Side-chain swaps in a minibinder against a serine recombinase

The target is a PinQ/PinR-type serine recombinase from Enterobacteriaceae.

Target sequence: MSRVFAYCRVSTLEQTTENQRREIEAAGFAIRSQRLIEEHISGSVAASERPGFIRLLDRMENGDVLIVTKLDRLGRALLQIVGGDKLIIPFC

Starting binder: QNEEGPSITFHTNDPEILIAALKHFVKRNKLSKEEIRALRKRIRKLKNFSKKEKHQILAFLKSI

The predicted pose of the binder on its target:
């Protein structure tokens, strides 16, 4: 029904996307791999300048859900985000 | 059940990410002043952000 996307910025050093996927699944998300967007880019790059993030925003349609969190806080931060607050952005 | 019109649901704990998304969608979707006012009310209620982080987000929305 609703499409659920996740965006994770990944440090270019030694980190692997498989650890992040496992944490998302442990938090209770069934994320399809094509909707888990992982971008390997320095944290010093502003969010508005991250091409993978901007392309993801361009893909968003009415009814879509986007989950974005920092990689190094994915487990506990993800549970807090999912369990608590939502921001609904109008889509004209 | 949702009385709001078409929308995107957004979950984040990063204020920089949220501001980047708001910049994108306010422009692309040409949100009205009433819709921006509604967003400010929602942002004040968010639990994922500190007071300082909320001030940063709200200042952006007031500038537009």
């Amino acid at each position: 029904m609703s499409r659920v996307f996740a965006y994770c910025r990944v440090s270019t050093l030694e980190q692997t996307t498989e650890n992040q996927r496992r944490e998302i699944e442990a938090a209770g998300f069934a994320i399809r791999s094509q909707r888990l967007i992982e971008e390997h880019i320095s944290g010093s790059v502003a969010a508005s300048e991250r091409p993978g993030f901007i392309r993801l925003l361009d893909r968003m349609e009415n009814g879509d859900v986007l989950i974005v969190t920092k990689l190094d806080r994915l487990g506990r931060a993800l549970l807090q985000i999912v369990g608590g607050d939502k921001l609904i952005i109008p889509f004209c | 059940q949702n009385e709001e019109g078409p929308s995107i649901t957004f979950h984040t704990n990063d204020p920089e990410i949220l501001i980047a998304a708001l910049k994108h969608f306010v422009k692309r979707n040409k949100l009205s002043k009433e819709e921006i006012r509604a967003l400010r009310k929602r942002i004040r209620k968010l639990k994922n952000f500190s007071k300082k982080e909320k001030h940063q987000i709200l200042a952006f929305l007031k500038s537009i």

All structures and binding outcomes here are computed predictions, with no experiment behind them.

What does His11Lys + Arg42Leu do to the starting binder? The predicted effect is strongly negative, and the starting design remains the incumbent. Binder His11 lies against target Ile67, Ile81 and Lys86 and hydrogen-bonds to the target backbone, while binder Arg42 rests on target Leu87 and Ile88. The variant cannot be placed reliably. Lysine may suit the partly nonpolar site poorly, but either swap could be responsible.

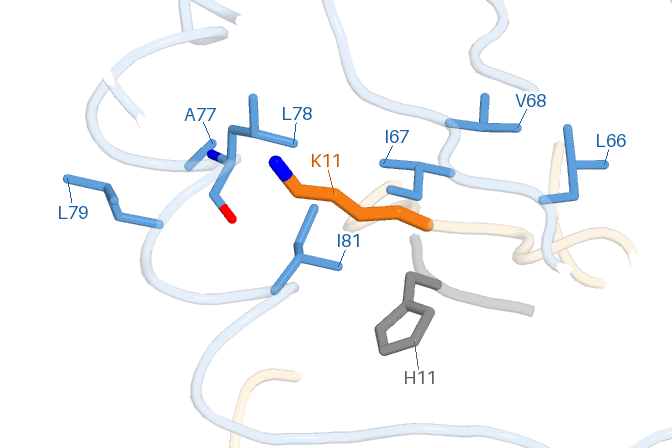
His11Lys is overlaid on the earlier design's pose near target Ile67, Val68 and Ile81, with the old side chain gray, the new one orange and target residues blue. In every panel, a dashed line is a polar contact in that particular model; the discussion ignores those that don't recur across predictions.

How does Phe10Ile + His11Tyr fare? Predicted affinity is higher, and this variant becomes the incumbent. Both positions lie in the binder's strand and keep their backbone pairing with the target. Isoleucine still touches target Leu66 and Ile89, though it leaves Val68. Tyrosine gives up histidine's hydrogen bonds to target Ile81 and Asp85 but adds packing against Phe29, Val65 and Val82. That broader nonpolar coverage may explain the gain, although the swaps are not tested separately.

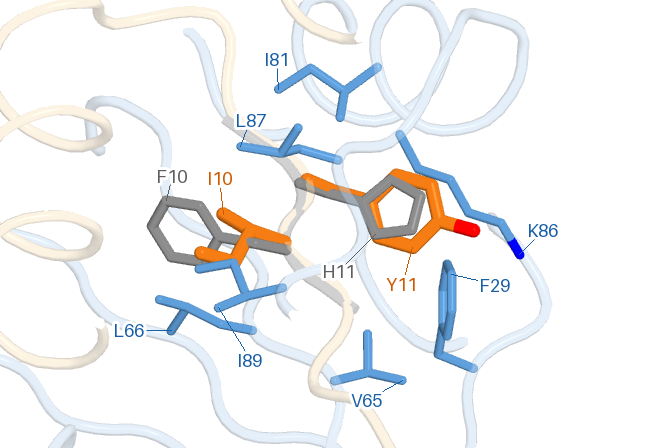
Phe10Ile + His11Tyr is shown with target Phe29, Val65, Leu66, Ile81 and Ile89.

Does Lys27Arg + His55Asp make a difference? The pair is predicted to be harmless but no help, so the incumbent stays. These positions, in the binder's first and third helices, have no lasting contact with the target before or after, which probably explains the indifference.

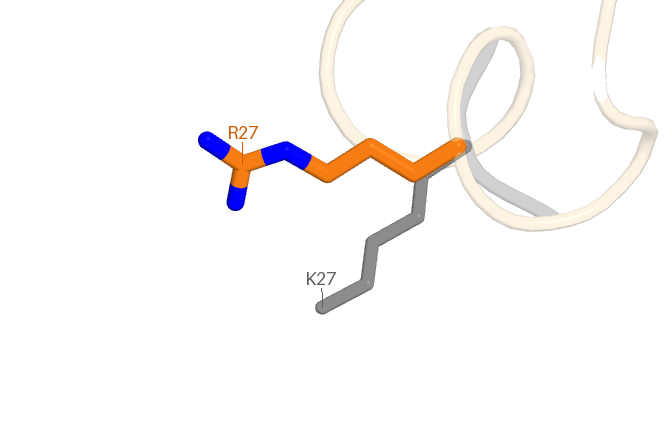
Lys27Arg is shown with no target residue near enough to draw.

What follows from Thr12Met + Leu18Asn + Leu46Phe? Predicted affinity is far lower, and the swaps are dropped. In the incumbent, loop residue Thr12 hydrogen-bonds to the backbone of target Val68, and the binder's Leu18 and Leu46 touch target Leu87 and Asp85, respectively. No dependable binding arrangement emerges for the variant. A polar asparagine in the first helix, facing a target leucine, is one plausible cause.

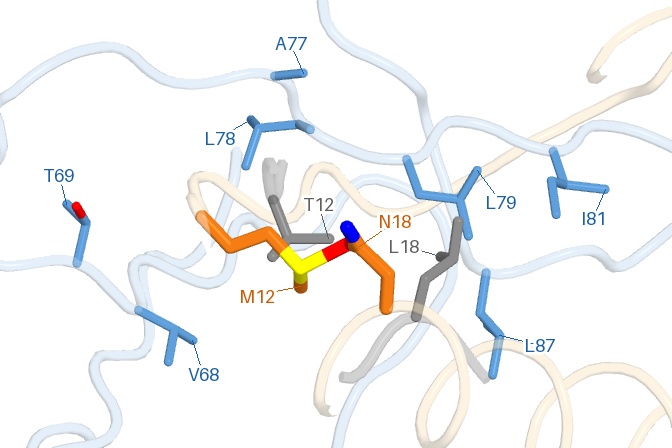
Thr12Met + Leu18Asn appears with target Val68, Thr69, Ile81 and Leu87.

What about Ile8Lys + Ile10Ala + Leu18Tyr? This set is predicted to be very harmful and is not kept. The binder's two strand isoleucines cover target Met60, Leu66 and Ile89, and its Leu18 meets target Leu87. The variant's placement is too uncertain to read new contacts from, but adding a charge, a gap and a bulky ring probably disrupts this hydrophobic packing.

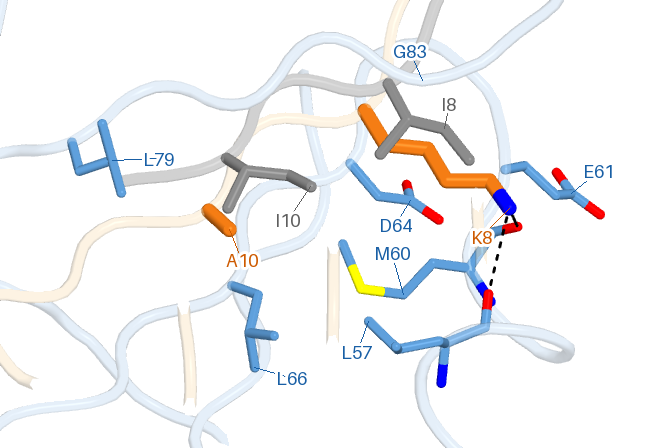
Ile8Lys + Ile10Ala is drawn with target Leu57, Met60, Asp64 and Leu66.

How does Thr12Met + Arg42Thr compare with the incumbent? The predicted effect is negative, and the incumbent holds. Methionine still touches target Val68 but lacks threonine's hydroxyl and loses the hydrogen bond to that residue's backbone. In the binder's second helix, Thr42 rests on target Leu87, which arginine only grazes. Binder Tyr11 and Lys47 also lose some packing, so the cause is uncertain.

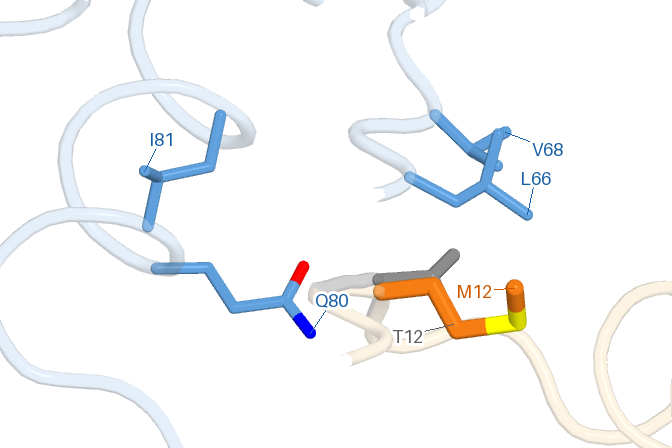
Thr12Met is shown beside target Leu66, Val68, Gln80 and Ile81.

And Thr12Ile + Leu46Asn? Predicted affinity is about the same, and neither swap is carried forward. Isoleucine keeps the packing against target Val68 without the hydrogen bond, and asparagine lets go of target Asp85. That hydrogen bond therefore looks dispensable, and the previous loss may owe more to methionine's shape or to Arg42Thr.

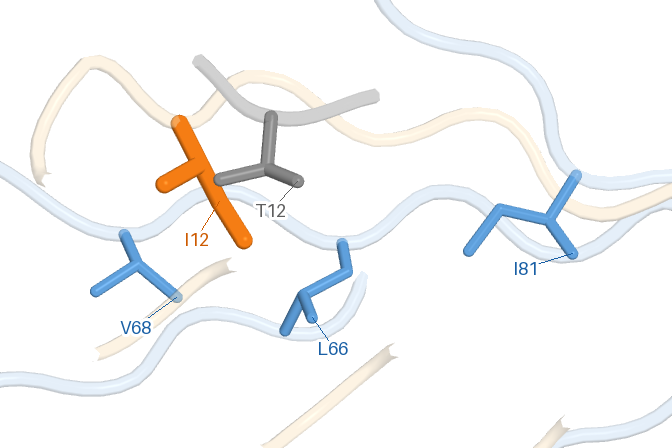
Thr12Ile is shown beside target Leu66, Val68 and Ile81.

What comes of Pro6Gln + Tyr11Leu + Phe25Asn? Predicted affinity is much lower, leaving the incumbent in place. Glutamine keeps proline's contacts, and leucine keeps tyrosine's except for target Val82. The larger change is in the binder's first helix, where Phe25 covers target Leu57, Met60 and Ile89. Asparagine instead bonds to the backbone of target Pro90 and touches Phe91, and the binder shifts. Losing this hydrophobic ring is a likely contributor.

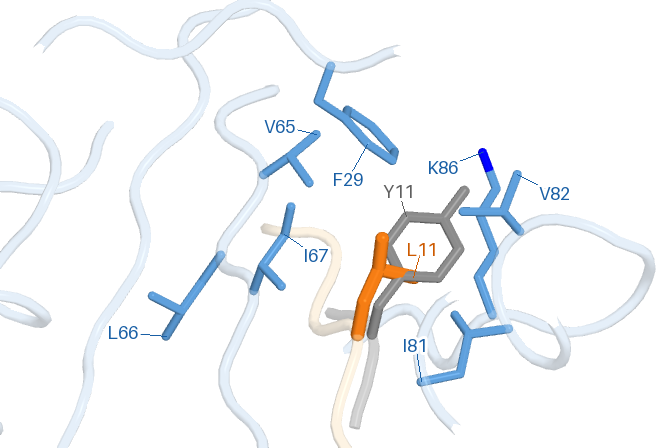
Tyr11Leu appears among target Phe29, Val65, Ile67, Ile81 and Val82.

Does Thr9Val + Lys47Glu change the picture? The predicted effect is neutral, and the incumbent stays. Valine preserves the strand's backbone bonds to target Asp64 and Leu66 while trading contact with Lys86 for Leu78 and Gln80. Its branched shape resembles threonine's, which may explain the tolerance. In the binder's loop, Glu47 loses touch with target Asp85 at no evident net cost.

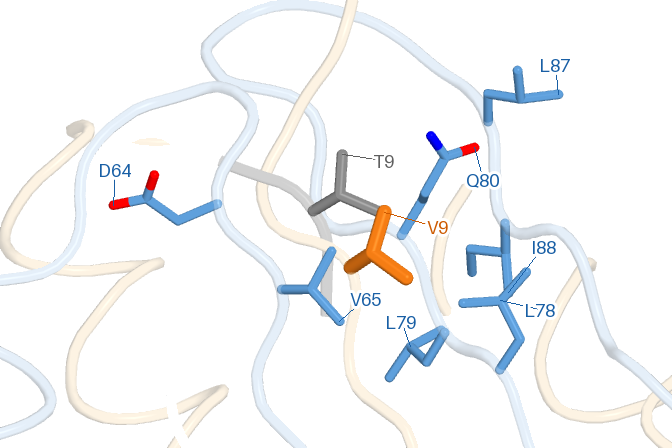
Thr9Val is drawn with target Asp64, Val65, Leu78 and Gln80.

What happens with Ala20Glu + Phe25Val? The pair is predicted to be very harmful and is discarded. Glutamate keeps alanine's contacts with target Ala47, Ser48 and Phe53, but valine loses the ring's contacts with Leu57, Met60 and Ile89. The binder moves, and its His24 loses a hydrogen bond to target Asp58. Valine is probably too short for this patch, though the added charge may also cost something.

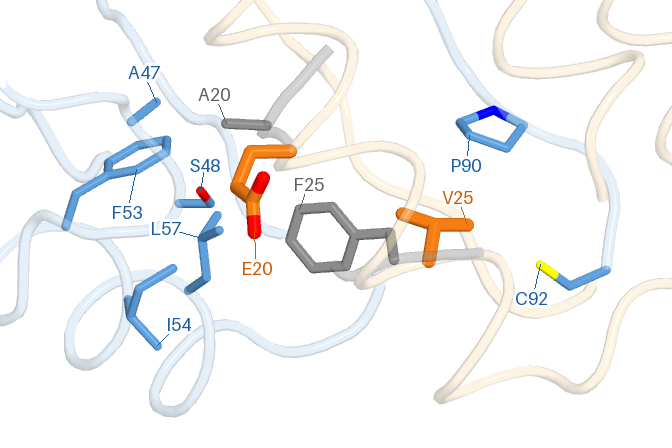
Ala20Glu + Phe25Val is shown with target Ala47, Ser48, Phe53 and Leu57.

Where does Glu16Ala + Ile17Phe + Arg28Ala lead? The predicted effect is positive, and all three first-helix swaps enter the incumbent. Phenylalanine retains isoleucine's contacts with target Phe53 and Val68 and also reaches Tyr7, Ala47 and Thr69. Binder position 16 only brushes the target either way, and Ala28 gives up arginine's hydrogen bonds to the target backbone. Binder Lys30 newly engages target Phe91 and Cys92. Better filling of a partly aromatic pocket is a reasonable explanation, but the gain belongs to the set.

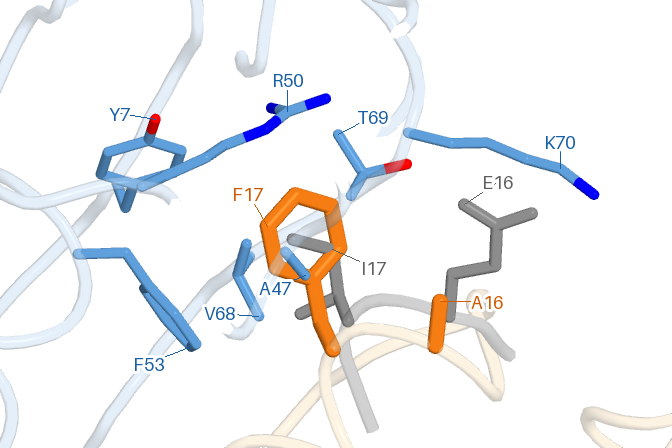
Glu16Ala + Ile17Phe appears with target Tyr7, Ala47, Phe53, Val68 and Thr69.

What is the effect of Lys47Ser + Glu53Lys? Predicted affinity is lower, so the pair is left behind. Serine keeps the backbone bond to target Asp85 and replaces packing there with another hydrogen bond. In the binder's third helix, Glu53 forms a salt bridge with target Lys70, which the charge reversal removes. This may contribute, as may binder Lys30 losing its hold on target Phe91 and Cys92.

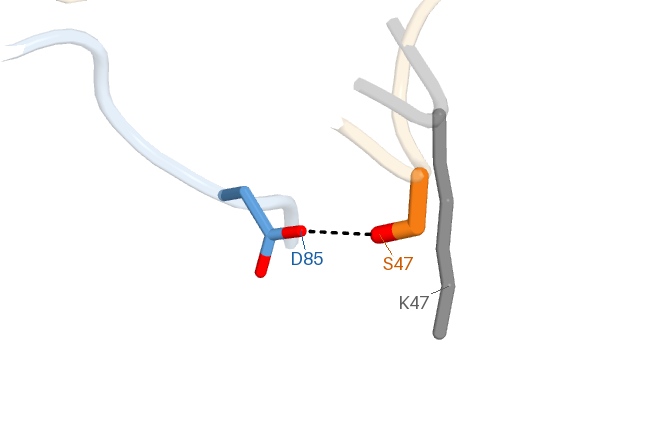
Lys47Ser is shown next to target Asp85.

How does Lys30Gly + Lys47Glu turn out? The predicted effect is strongly negative, and the incumbent is unchanged. Glycine loses the loop's packing against target Phe91 and its backbone bond to Cys92, while glutamate puts a negative charge near target Asp85. Since Lys47Glu is tolerated alongside Thr9Val, suspicion falls on the glycine, though repulsion could matter more here, where the glutamate stays close to the aspartate.

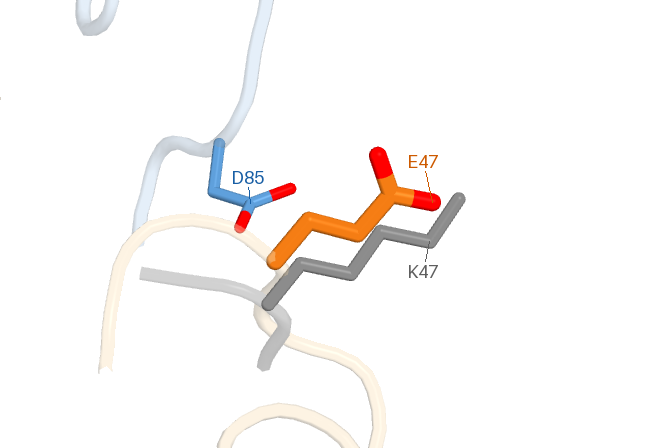
Lys47Glu is shown next to target Asp85.

What does Gln1Ser + Pro6Asn do? The pair is predicted to be helpful and is carried forward. At the binder's amino terminus, serine touches target Pro90, whereas glutamine has no settled partner. Asparagine keeps the backbone bond to target Phe91 but loses proline's packing against Asn62 and Phe91. These small changes do not clearly explain the gain.

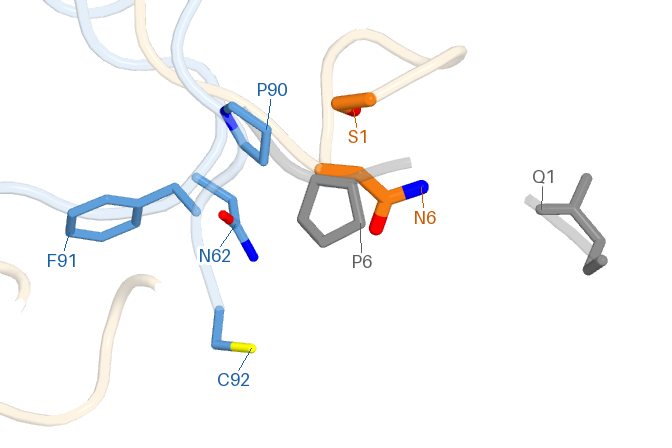
Gln1Ser + Pro6Asn is drawn with target Asn62, Pro90, Phe91 and Cys92.

How about Ile10Thr + Ala21Arg? Predicted affinity is far lower, and the incumbent stands. Binder Ile10 sits against target Leu66 and Ile89, and binder Ala21 against target Leu57. The variant has no trustworthy position on the target. Both sites are hydrophobic, so a hydroxyl at one and a long charged chain at the other are plausibly hard to bury.

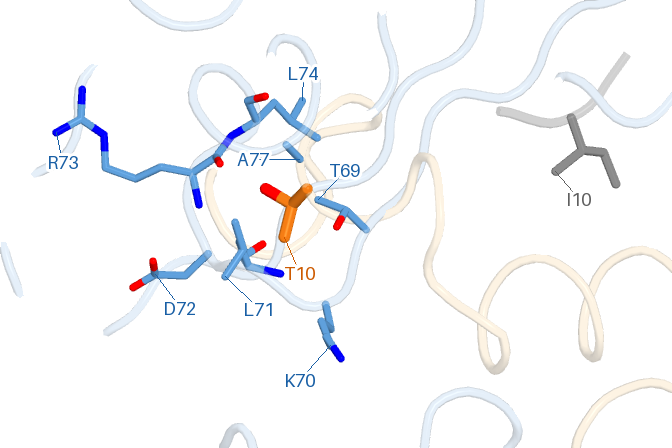
Ile10Thr is overlaid on the earlier design's pose, with target Thr69, Lys70, Leu71 and Leu74.

What results from Phe17Leu + Ala20Leu + Glu53Lys? The combination is predicted to be very harmful and is set aside. Binder Phe17 fills the site around target Tyr7 and Phe53, binder Ala20 lies against target Ala47 and Ser48, and binder Glu53 now only skims target Lys70. With no reliable model of the new complex, a lost ring and crowding at position 20 remain possible causes.

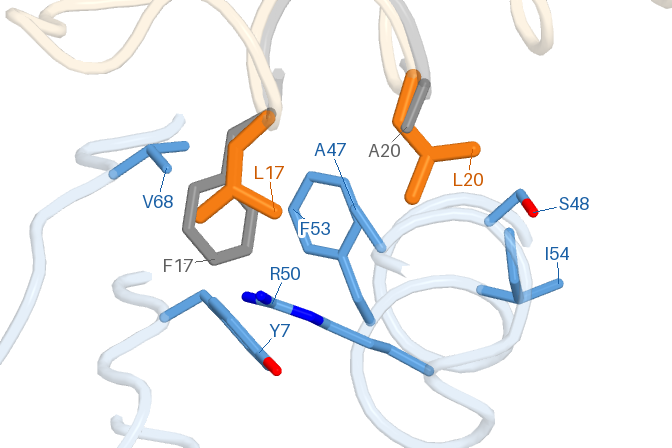
Phe17Leu + Ala20Leu appears with target Tyr7, Ala47, Ser48, Phe53 and Val68.

How does the binder respond to Ser1Gln + Gly5Pro + Phe25Tyr? The predicted effect is sharply negative, and none of the swaps is kept. Glutamine loses the contact with target Pro90, and proline, like glycine, hardly meets the target. Tyrosine keeps the packing against target Leu57 and Phe91 and adds a hydrogen bond to the Leu57 backbone, but binder Ile8, Lys30 and Asn48 each lose an interaction. Proline's stiffness or the extra hydroxyl may disturb the fit, though the contacts do not explain so large a drop.

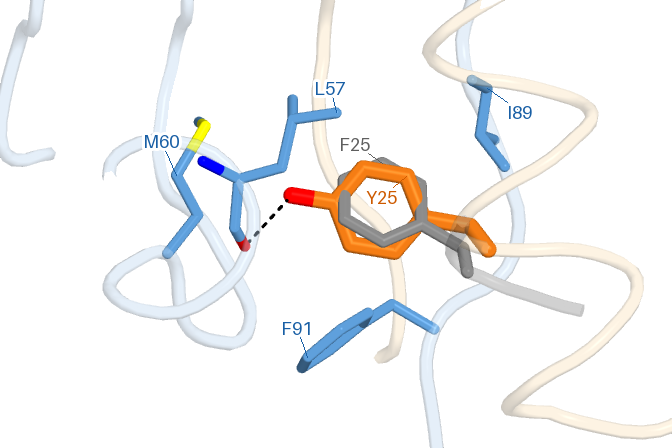
Phe25Tyr is shown among target Leu57, Met60, Ile89 and Phe91.

What does Phe17Tyr + Leu18Lys bring? Predicted affinity is much lower, and the incumbent stays. The swaps add a hydroxyl to the ring facing target Tyr7, Phe53 and Val68, and a charge opposite target Leu87. No convincing complex emerges. The same happens in every variant that replaces binder Leu18, suggesting that it supports the interface or the fold, although it is never swapped alone.

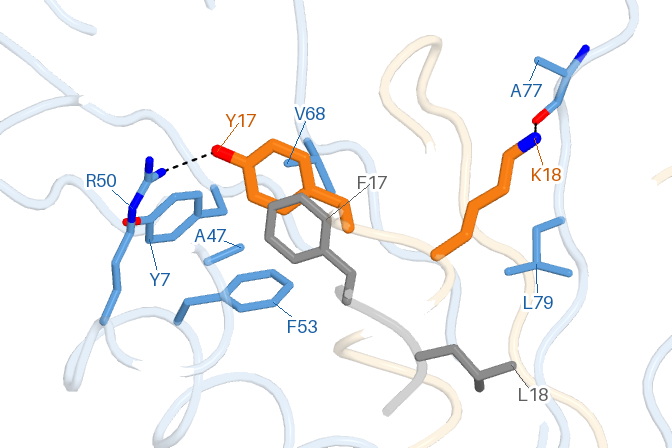
Phe17Tyr + Leu18Lys is drawn with target Tyr7, Ala47, Phe53 and Val68.

Which design is best overall? It carries Gln1Ser + Pro6Asn + Phe10Ile + His11Tyr + Glu16Ala + Ile17Phe + Arg28Ala. Its predicted affinity is far higher than the starting binder's, and its interface is modelled with confidence.

Final binder: SNEEGNSITIYTNDPAFLIAALKHFVKANKLSKEEIRALRKRIRKLKNFSKKEKHQILAFLKSI

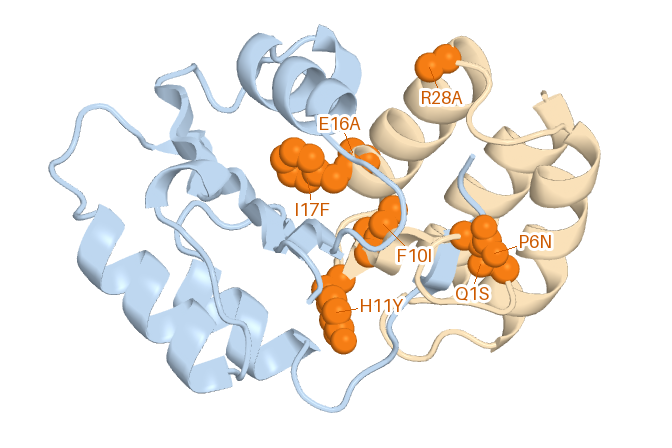
The whole final complex is shown with the target pale blue, the binder pale orange and the side chains that differ from the start as orange spheres.

What does this target want from a binder? The predictions favor a strand at binder positions 7 to 11 that pairs its backbone with target Gly63 to Val68 on one side and Leu87 to Ile89 on the other. Along it, they favor isoleucine at 8 and 10 and tyrosine at 11. In the binder's first helix, they favor phenylalanine at 17 and 25, leucine at 18 and small side chains at 20 and 21, covering the hydrophobic surface around target Phe53, Leu57 and Leu87. At the edges, they favor keeping binder Lys30 against target Phe91 and Cys92, and perhaps an acid at binder position 53 near target Lys70.

Because the swaps come in groups, these preferences are inferences. Binder positions 27 and 55 appear tolerant, as do 9 and 12 toward similarly branched side chains. The predictions argue against charged or polar replacements at binder positions 8, 10 and 18, bulk at 20 and 21, and shrinking or adding a hydroxyl to the rings at 17 and 25.